The target is the type I-B CRISPR-associated protein Cas5 from Halobacteria.

Target sequence: MTTTDLDVSGRECLSFTVSGSWGHFRRLDATTEKLTYRVIPRTTIAGLVAAILGRPRNSYYETFAADASAIAVTPCSDLETIAIPQLTLPTEEGDIQTADGVSGKTVVDPGRIATERKRRTFEYIVDPAYRIDLVLSETDTYNELKEMLLAGRSTYTPYLGKSECLARVDDVDVNTVTNDADATAVDSTVPEEYVVPTAGEPLRMERTPAFMAANETGRHTTGFVSYAYATGTDTVETSGAPTYSVGDRTVCFV

Starting minibinder: GELELIFNLKGKTLIIDMDDNETARRFYARSIKYLKKKYKDESFTLTIIETDEDGNEEKETYIKKN

This is the structural model for those sequences.
Amino acid sequence: MTTTDLDVSGRECLSFTVSGSWGHFRRLDATTEKLTYRVIPRTTIAGLVAAILGRPRNSYYETFAADASAIAVTPCSDLETIAIPQLTLPTEEGDIQTADGVSGKTVVDPGRIATERKRRTFEYIVDPAYRIDLVLSETDTYNELKEMLLAGRSTYTPYLGKSECLARVDDVDVNTVTNDADATAVDSTVPEEYVVPTAGEPLRMERTPAFMAANETGRHTTGFVSYAYATGTDTVETSGAPTYSVGDRTVCFV
Amino acid sequence: GELELIFNLKGKTLIIDMDDNETARRFYARSIKYLKKKYKDESFTLTIIETDEDGNEEKETYIKKN
């Protein structure tokens, strides 16, 4: 299991909305197309919080470990995407010819362009918005984040994935997490094992990166979470999920 | 490839778009078991479709006829 191990019942929770004009959470399994996950991955939320706090790269993975953090994500927009096709020229050594030495212009053989053009599709989420409910076991880090969020301050500019996708952080609340074990309709993303199919409203499922580690060979994803979220509805129907009330929402933490 | 799961019961449809084959196959198998129990006196279908980058589809349908 690659979801949170932290017991959140009765804990204080920071709730805030991250949004922007666009988002791009690069899918790890895409090779030629630059596709995006629709729901902000847990690893991206960790990086966004680290930017707010001014933490160095690769310095926060233990703060966001499964036994030290819990995160619920509730989509606040339709999370529709736009695909922007981009033609690229071949870049292998033999593919590029210079028309003259004075201008430095790159002139590509037209016949090679016709046979070796590459298309890249860049996907962006249009007007992404997410309600984040965050619990951290590290008290000093939690209190610093609480102070920053309530003050509307951020050390580094927060992003929704790619750095050109600027994030706004709004609607900061401090909530108490209350157990809600009888709930069968959940507002947030729900881990796949608790989702039950109910005829009617469409759903989406994604498998997104959830945890990172750094070692001698670099950083890498150490775990993924598979979850469903509603498309065209507010809720996901569940069975046996560890569910909680946070403010006016019913959520599952990952 | 893209994956899609389509559940039909009494003229109503659920569509789930999915991005991971292992997740989709696990959910499909578990959903069959769940739906057979919940709708033991009903007919329904559950279809999983995998579409490759060329648009080719592979399909599997579970049919429960009451």

Every structure and binding outcome here comes from computer prediction, not from measurement.

Does T13S+M18F+D20Y give the binder better predicted affinity than its parent, the starting design? No, far poorer. In the parent, binder T13 makes a backbone hydrogen bond with target G200, while M18 and D20 rest against target M205 and R207. The variant cannot be placed reliably, and this trial cannot say which replacement is responsible.

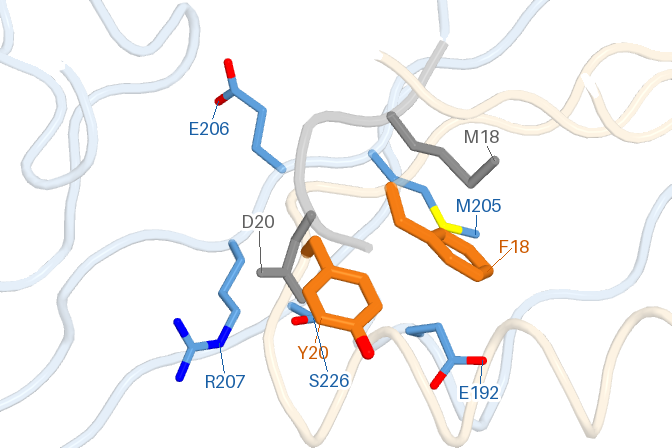
M18F and D20Y overlaid on the parent's pose near target M205 and R207, with old side chains gray, new ones orange and target residues blue. The close-ups each come from a single predicted structure, whose polar contacts are dashed; the discussion ignores those that don't recur across predictions.

After D17E+D19N+D20Y, does predicted binding go down? Yes, steeply. On the binder's second strand, E17 keeps its backbone bonds to target L203 and M205 and adds a salt bridge to R204. In the following loop, Y20 spreads across more target surface, but neutral N19 gives up the salt bridge to target R27, and binder T23 loses its hold on target S226. The losses appear to outweigh the gains.

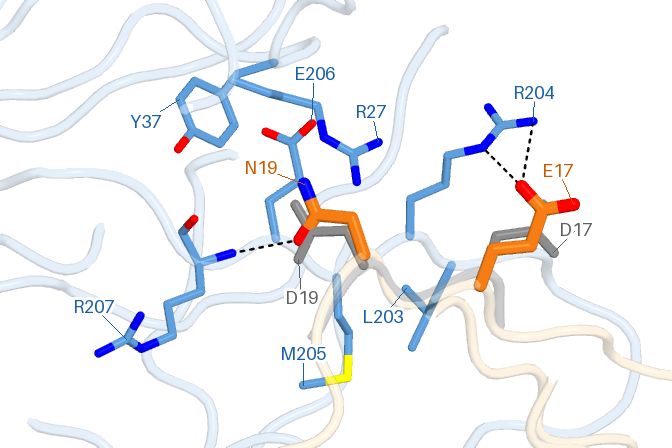
D19N and D17E with target R27, R204 and E206.

Is M18F+D19N+D20Y expected to let the binder engage the target more strongly? No, less strongly. Binder F18 and Y20 still lie against target M205 and R207, but N19 loses contact with target R27, and binder F27 leaves target E192. The missing salt bridge to R27 is again a plausible cost.

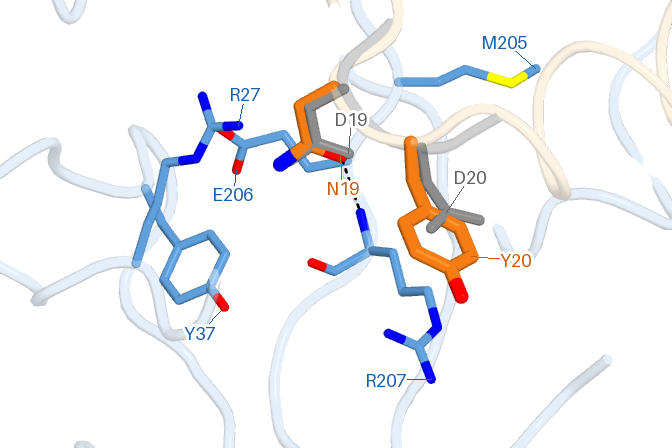
D19N and D20Y with target R27, E206 and R207.

Does F7Y improve on the parent's predicted affinity? No, it is much poorer. On the binder's first strand, F7 touches target A199; tyrosine also reaches P197 and T198 and hydrogen-bonds to the A199 backbone. These local gains do not explain the drop, though binder D19 also loses its salt bridge to target R27.

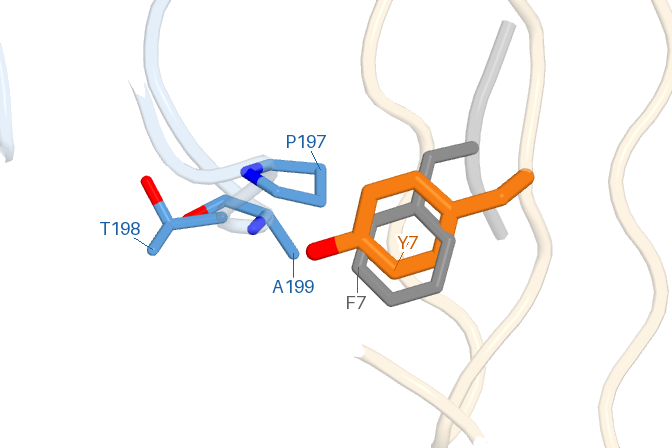
F7Y with target P197, T198 and A199.

With M18L+D20E+Y34W, does modelled binding weaken? Yes, greatly. In the parent, binder M18 and D20 meet target M205 and R207, and Y34, on the binder's helix, covers target V196 and P197. Each replacement keeps the chemical class while changing shape, yet no dependable complex emerges, and the cause is unresolved.

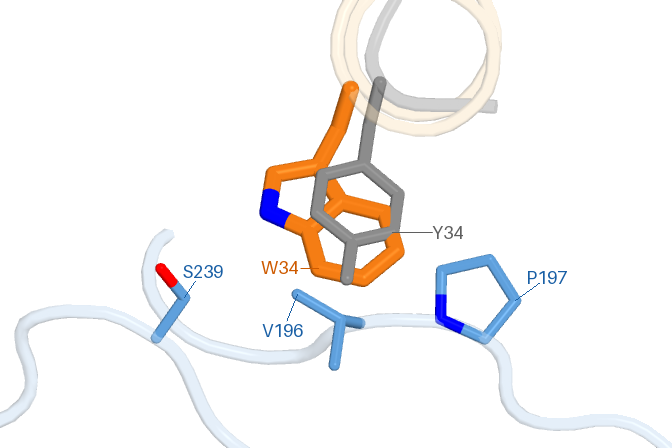
Y34W with target V196, P197 and S239.

Will I16W+D19R+D20Q strengthen predicted engagement? No, it weakens it sharply, leaving the binder's position uncertain. Tryptophan adds bulk where binder I16 fits against target L203 and R204, and arginine puts a positive charge where D19 paired with target R27. Crowding and repulsion are both possible, and the loss of charge at binder position 20 may contribute.

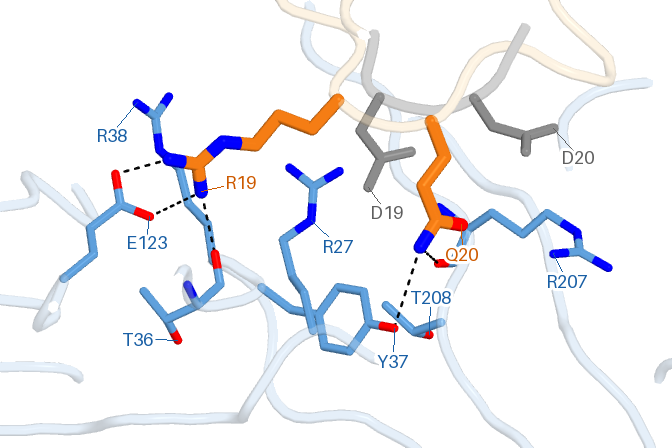
D19R and D20Q with target R27, R38 and R207.

Does F7V+D17N+F27I bring better computed affinity? No, far poorer, with no trustworthy placement. Binder F7 touched target A199, and D17 paired with the target's strand through its backbone. Binder F27, on the helix, spanned target E192, V195 and M205, a reach that isoleucine may lack, although this trial does not isolate it.

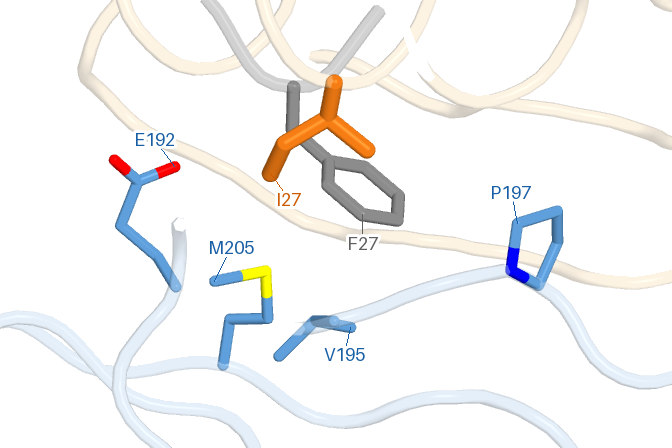
F27I with target E192, V195, P197 and M205.

After K12E+I15R+S31R, does predicted binding fall? Yes, a long way, and the binder finds no convincing position. In the parent, binder K12 only grazes target A199, I15 bonds to target L203 through its backbone, and S31 sits against target P197. Arginine may be too large for that last spot, but all three replacements alter charge.

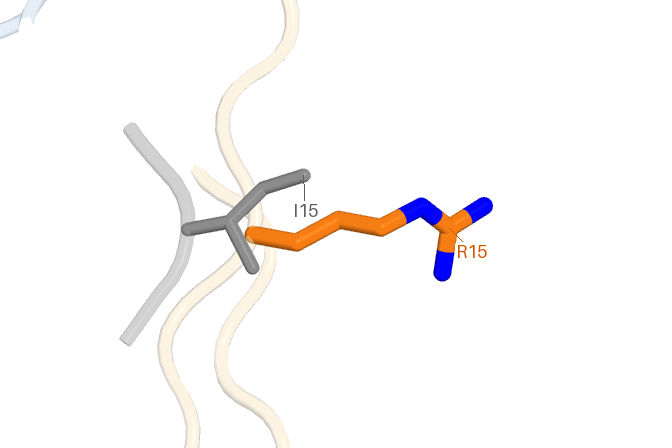
I15R overlaid on the parent's pose, with no target residue near enough to draw.

Is R26Q predicted to make the binder grip more strongly? No, far less strongly. R26, on the binder's helix, forms a salt bridge with target E192. With glutamine, which is polar but neutral, the complex becomes uncertain, suggesting that positive charge matters here.

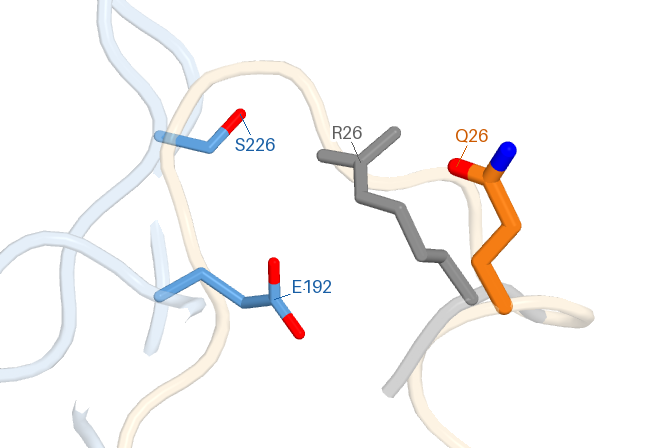
R26Q overlaid on the parent's pose near target E192 and S226.

Does D20Q+R26S+L35E raise predicted affinity above the parent's? No, it is far lower, and no reliable arrangement is found. The binder loses D20's charge beside target R207 and R26's charge beside target E192, and gains a charge where L35 covered nonpolar target P197. The previous trial suggests that losing R26 could be enough.

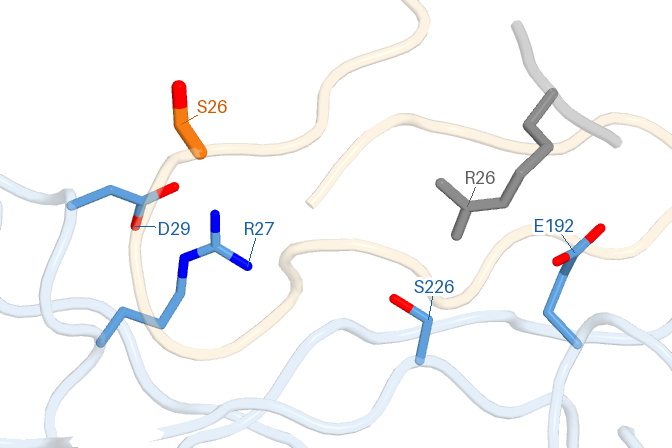
R26S overlaid on the parent's pose near target R27, E192 and S226.

With E4I, does computed binding go down? No, it goes up, and this variant becomes the parent. Position 4, on the binder's first strand, makes no lasting target contact with either residue, but binder F7 now reaches target P197. Isoleucine suits strands and may steady the fold, so the benefit is probably indirect.

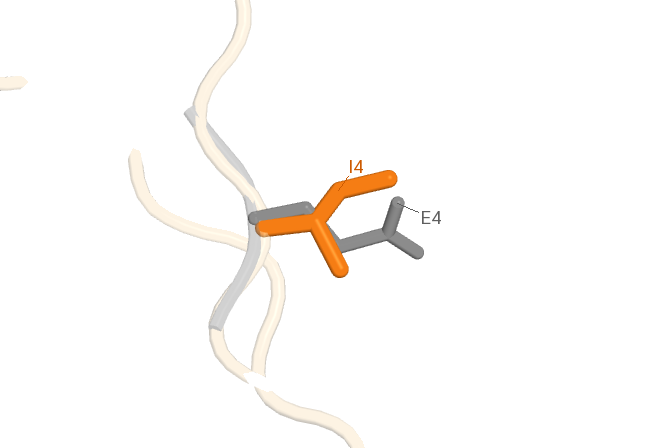
E4I, with no target residue near enough to draw.

Will D19N tighten predicted engagement? No, it loosens it greatly. Binder D19 makes a salt bridge to target R27, lies against E206, and hydrogen-bonds to the backbones of M205 and R207; N19 keeps only the bond to R207. Since the two residues are similar in size, the negative charge appears valuable, even beside acidic target E206.

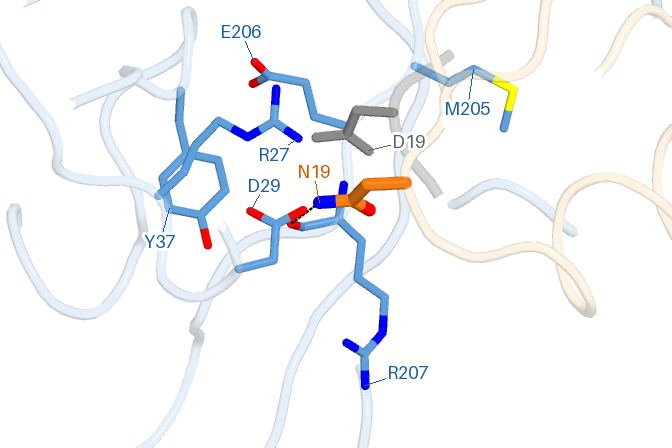
D19N with target R27, M205, E206 and R207.

Does F7V+D17E+R26K give better predicted affinity than the parent has? No, about equal, so the parent stays. Binder E17 adds a salt bridge to target R204, while V7 and K26 only brush target P197 and E192, and binder T13 loses its bond to target G200. Gains may offset losses, and lysine's positive charge may suffice without a close salt bridge.

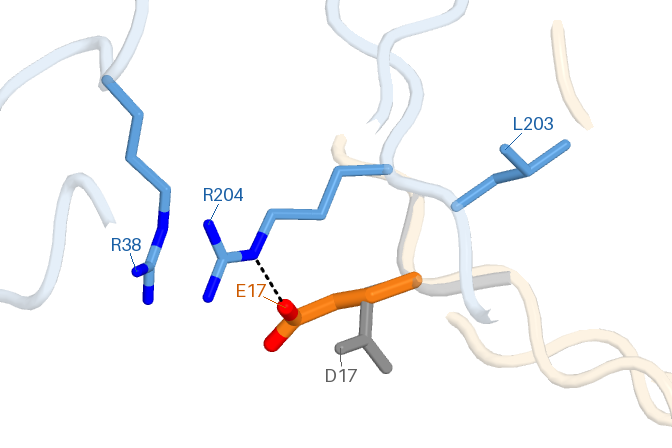
D17E with target R38, L203 and R204.

After D17E+D20I+F27I, does modelled binding drop? Yes, heavily, with no credible placement. D17E was tolerated in the previous combination, so suspicion falls on the binder's two new isoleucines. One removes the negative charge beside target R207, and the other removes the ring lying across target E192, V195 and M205.

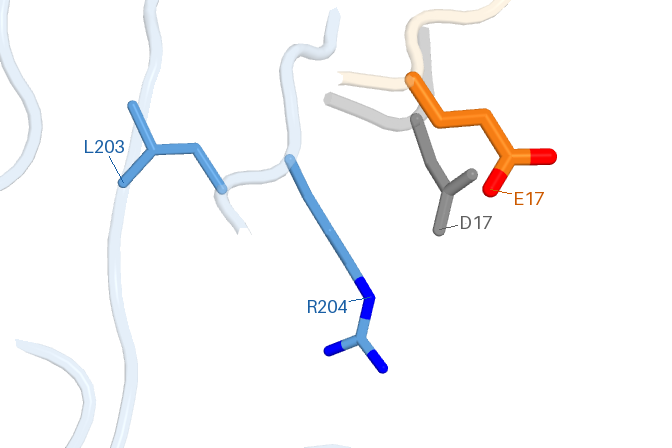
D17E overlaid on the parent's pose near target L203 and R204.

Is D19S expected to make the binder engage more strongly? No, less strongly. Binder S19 keeps the backbone bond to target M205 but loses the contacts with R27, E206 and R207. A second neutral residue falling short supports a role for aspartate's charge.

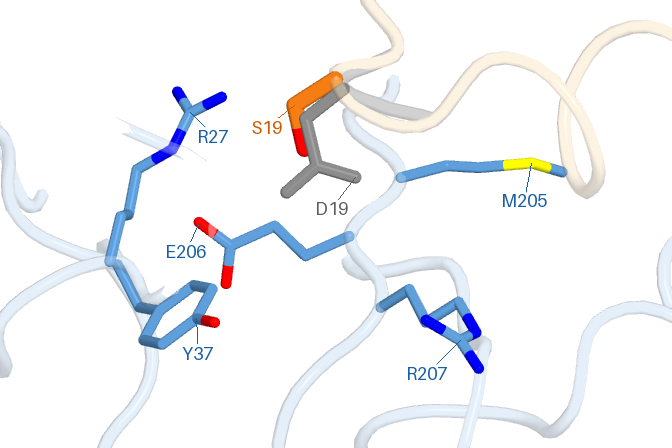
D19S with target R27, M205, E206 and R207.

Does R26D lead to better computed affinity? No, much poorer, and the binder's position becomes unclear. Where the binder's arginine paired with target E192, aspartate offers a shorter side chain with the same charge as the glutamate, which probably repels it.

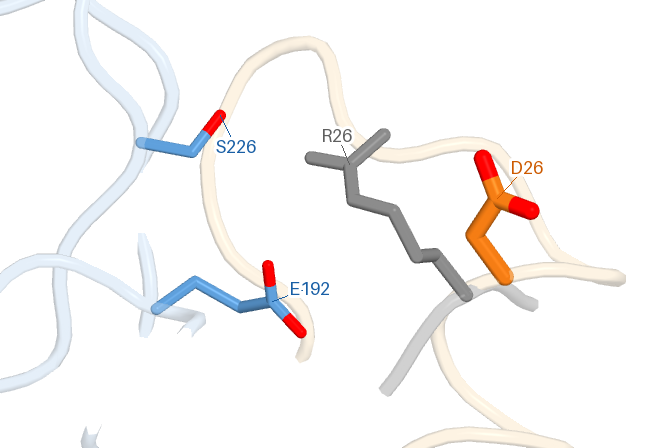
R26D overlaid on the parent's pose near target E192 and S226.

With T13S+I15T+M18F, does predicted binding decline? No, it rises, and these replacements join E4I in a new parent. Along the binder's second strand, S13 and T15 keep the backbone bonds to target G200 and L203, and F18 still lies on target M205. Binder F27 additionally reaches target P197. No single replacement can be credited, but T13S and M18F also appeared in the first trial, which hints that D20Y was the problem there.

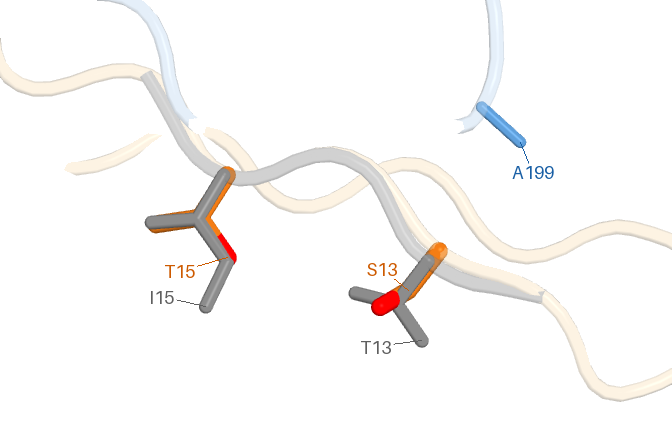
T13S and I15T with target A199.

Will K12E+D19N+D20Y strengthen predicted engagement? No, it weakens it severely, and no dependable complex is found. Binder K12 hardly met target A199, but D19 and D20 held negative charges against target R27 and R207. D19N was costly by itself earlier and may account for much of this loss.

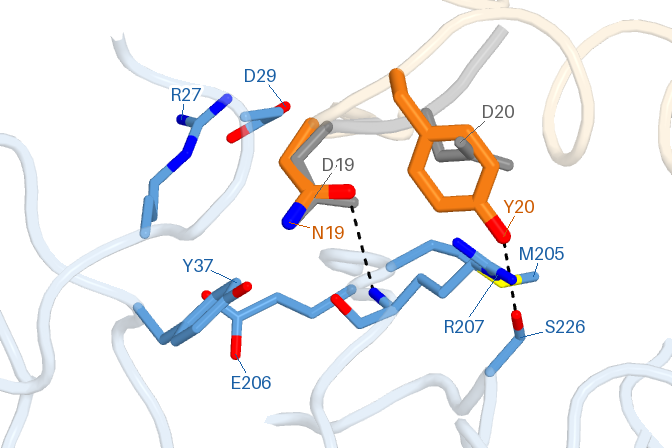
D19N and D20Y with target R27, E206 and R207.

The best design carries E4I+T13S+I15T+M18F. It is predicted to bind far better than the starting design, with a confidently modelled interface.

Final sequence: GELILIFNLKGKSLTIDFDDNETARRFYARSIKYLKKKYKDESFTLTIIETDEDGNEEKETYIKKN

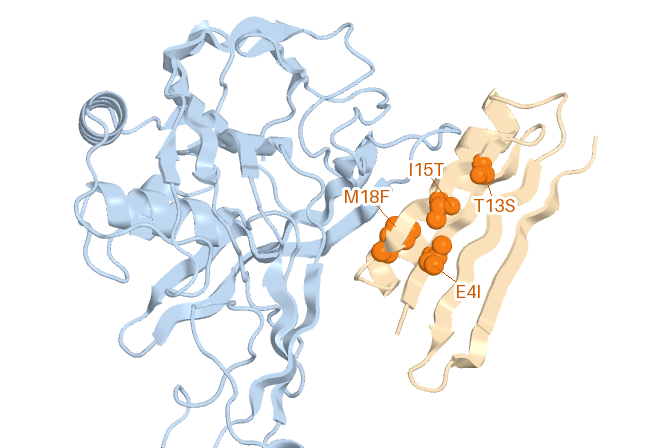
The final complex, with the target pale blue, the binder pale orange and side chains that differ from the start as orange spheres.

The predictions favor a binder that pairs a strand with this target and lays a helix alongside. Binder positions 13, 15, 17 and 19 make backbone bonds to target G200, L203 and M205, with serine and threonine accepted at 13 and 15. Nonpolar L14, I16 and F18 cover target P197, L203 and M205 between them. On the helix, aromatic F27 and Y34, small S31 and nonpolar L35 gather around target P197, and T23 hydrogen-bonds to target S226. Isoleucine is favored over glutamate at binder position 4, away from the contact surface.

The clearest preferences concern charge: aspartate at binder position 19 for target R27, and a positive residue at 26 for target E192, which binder R30 also engages. The predictions argue against neutralizing or reversing the charge at 19 or 26, and against tyrosine at 7. Binder D20 and F27 also seem worth keeping, since every variant replacing either fared worse, though neither was changed alone.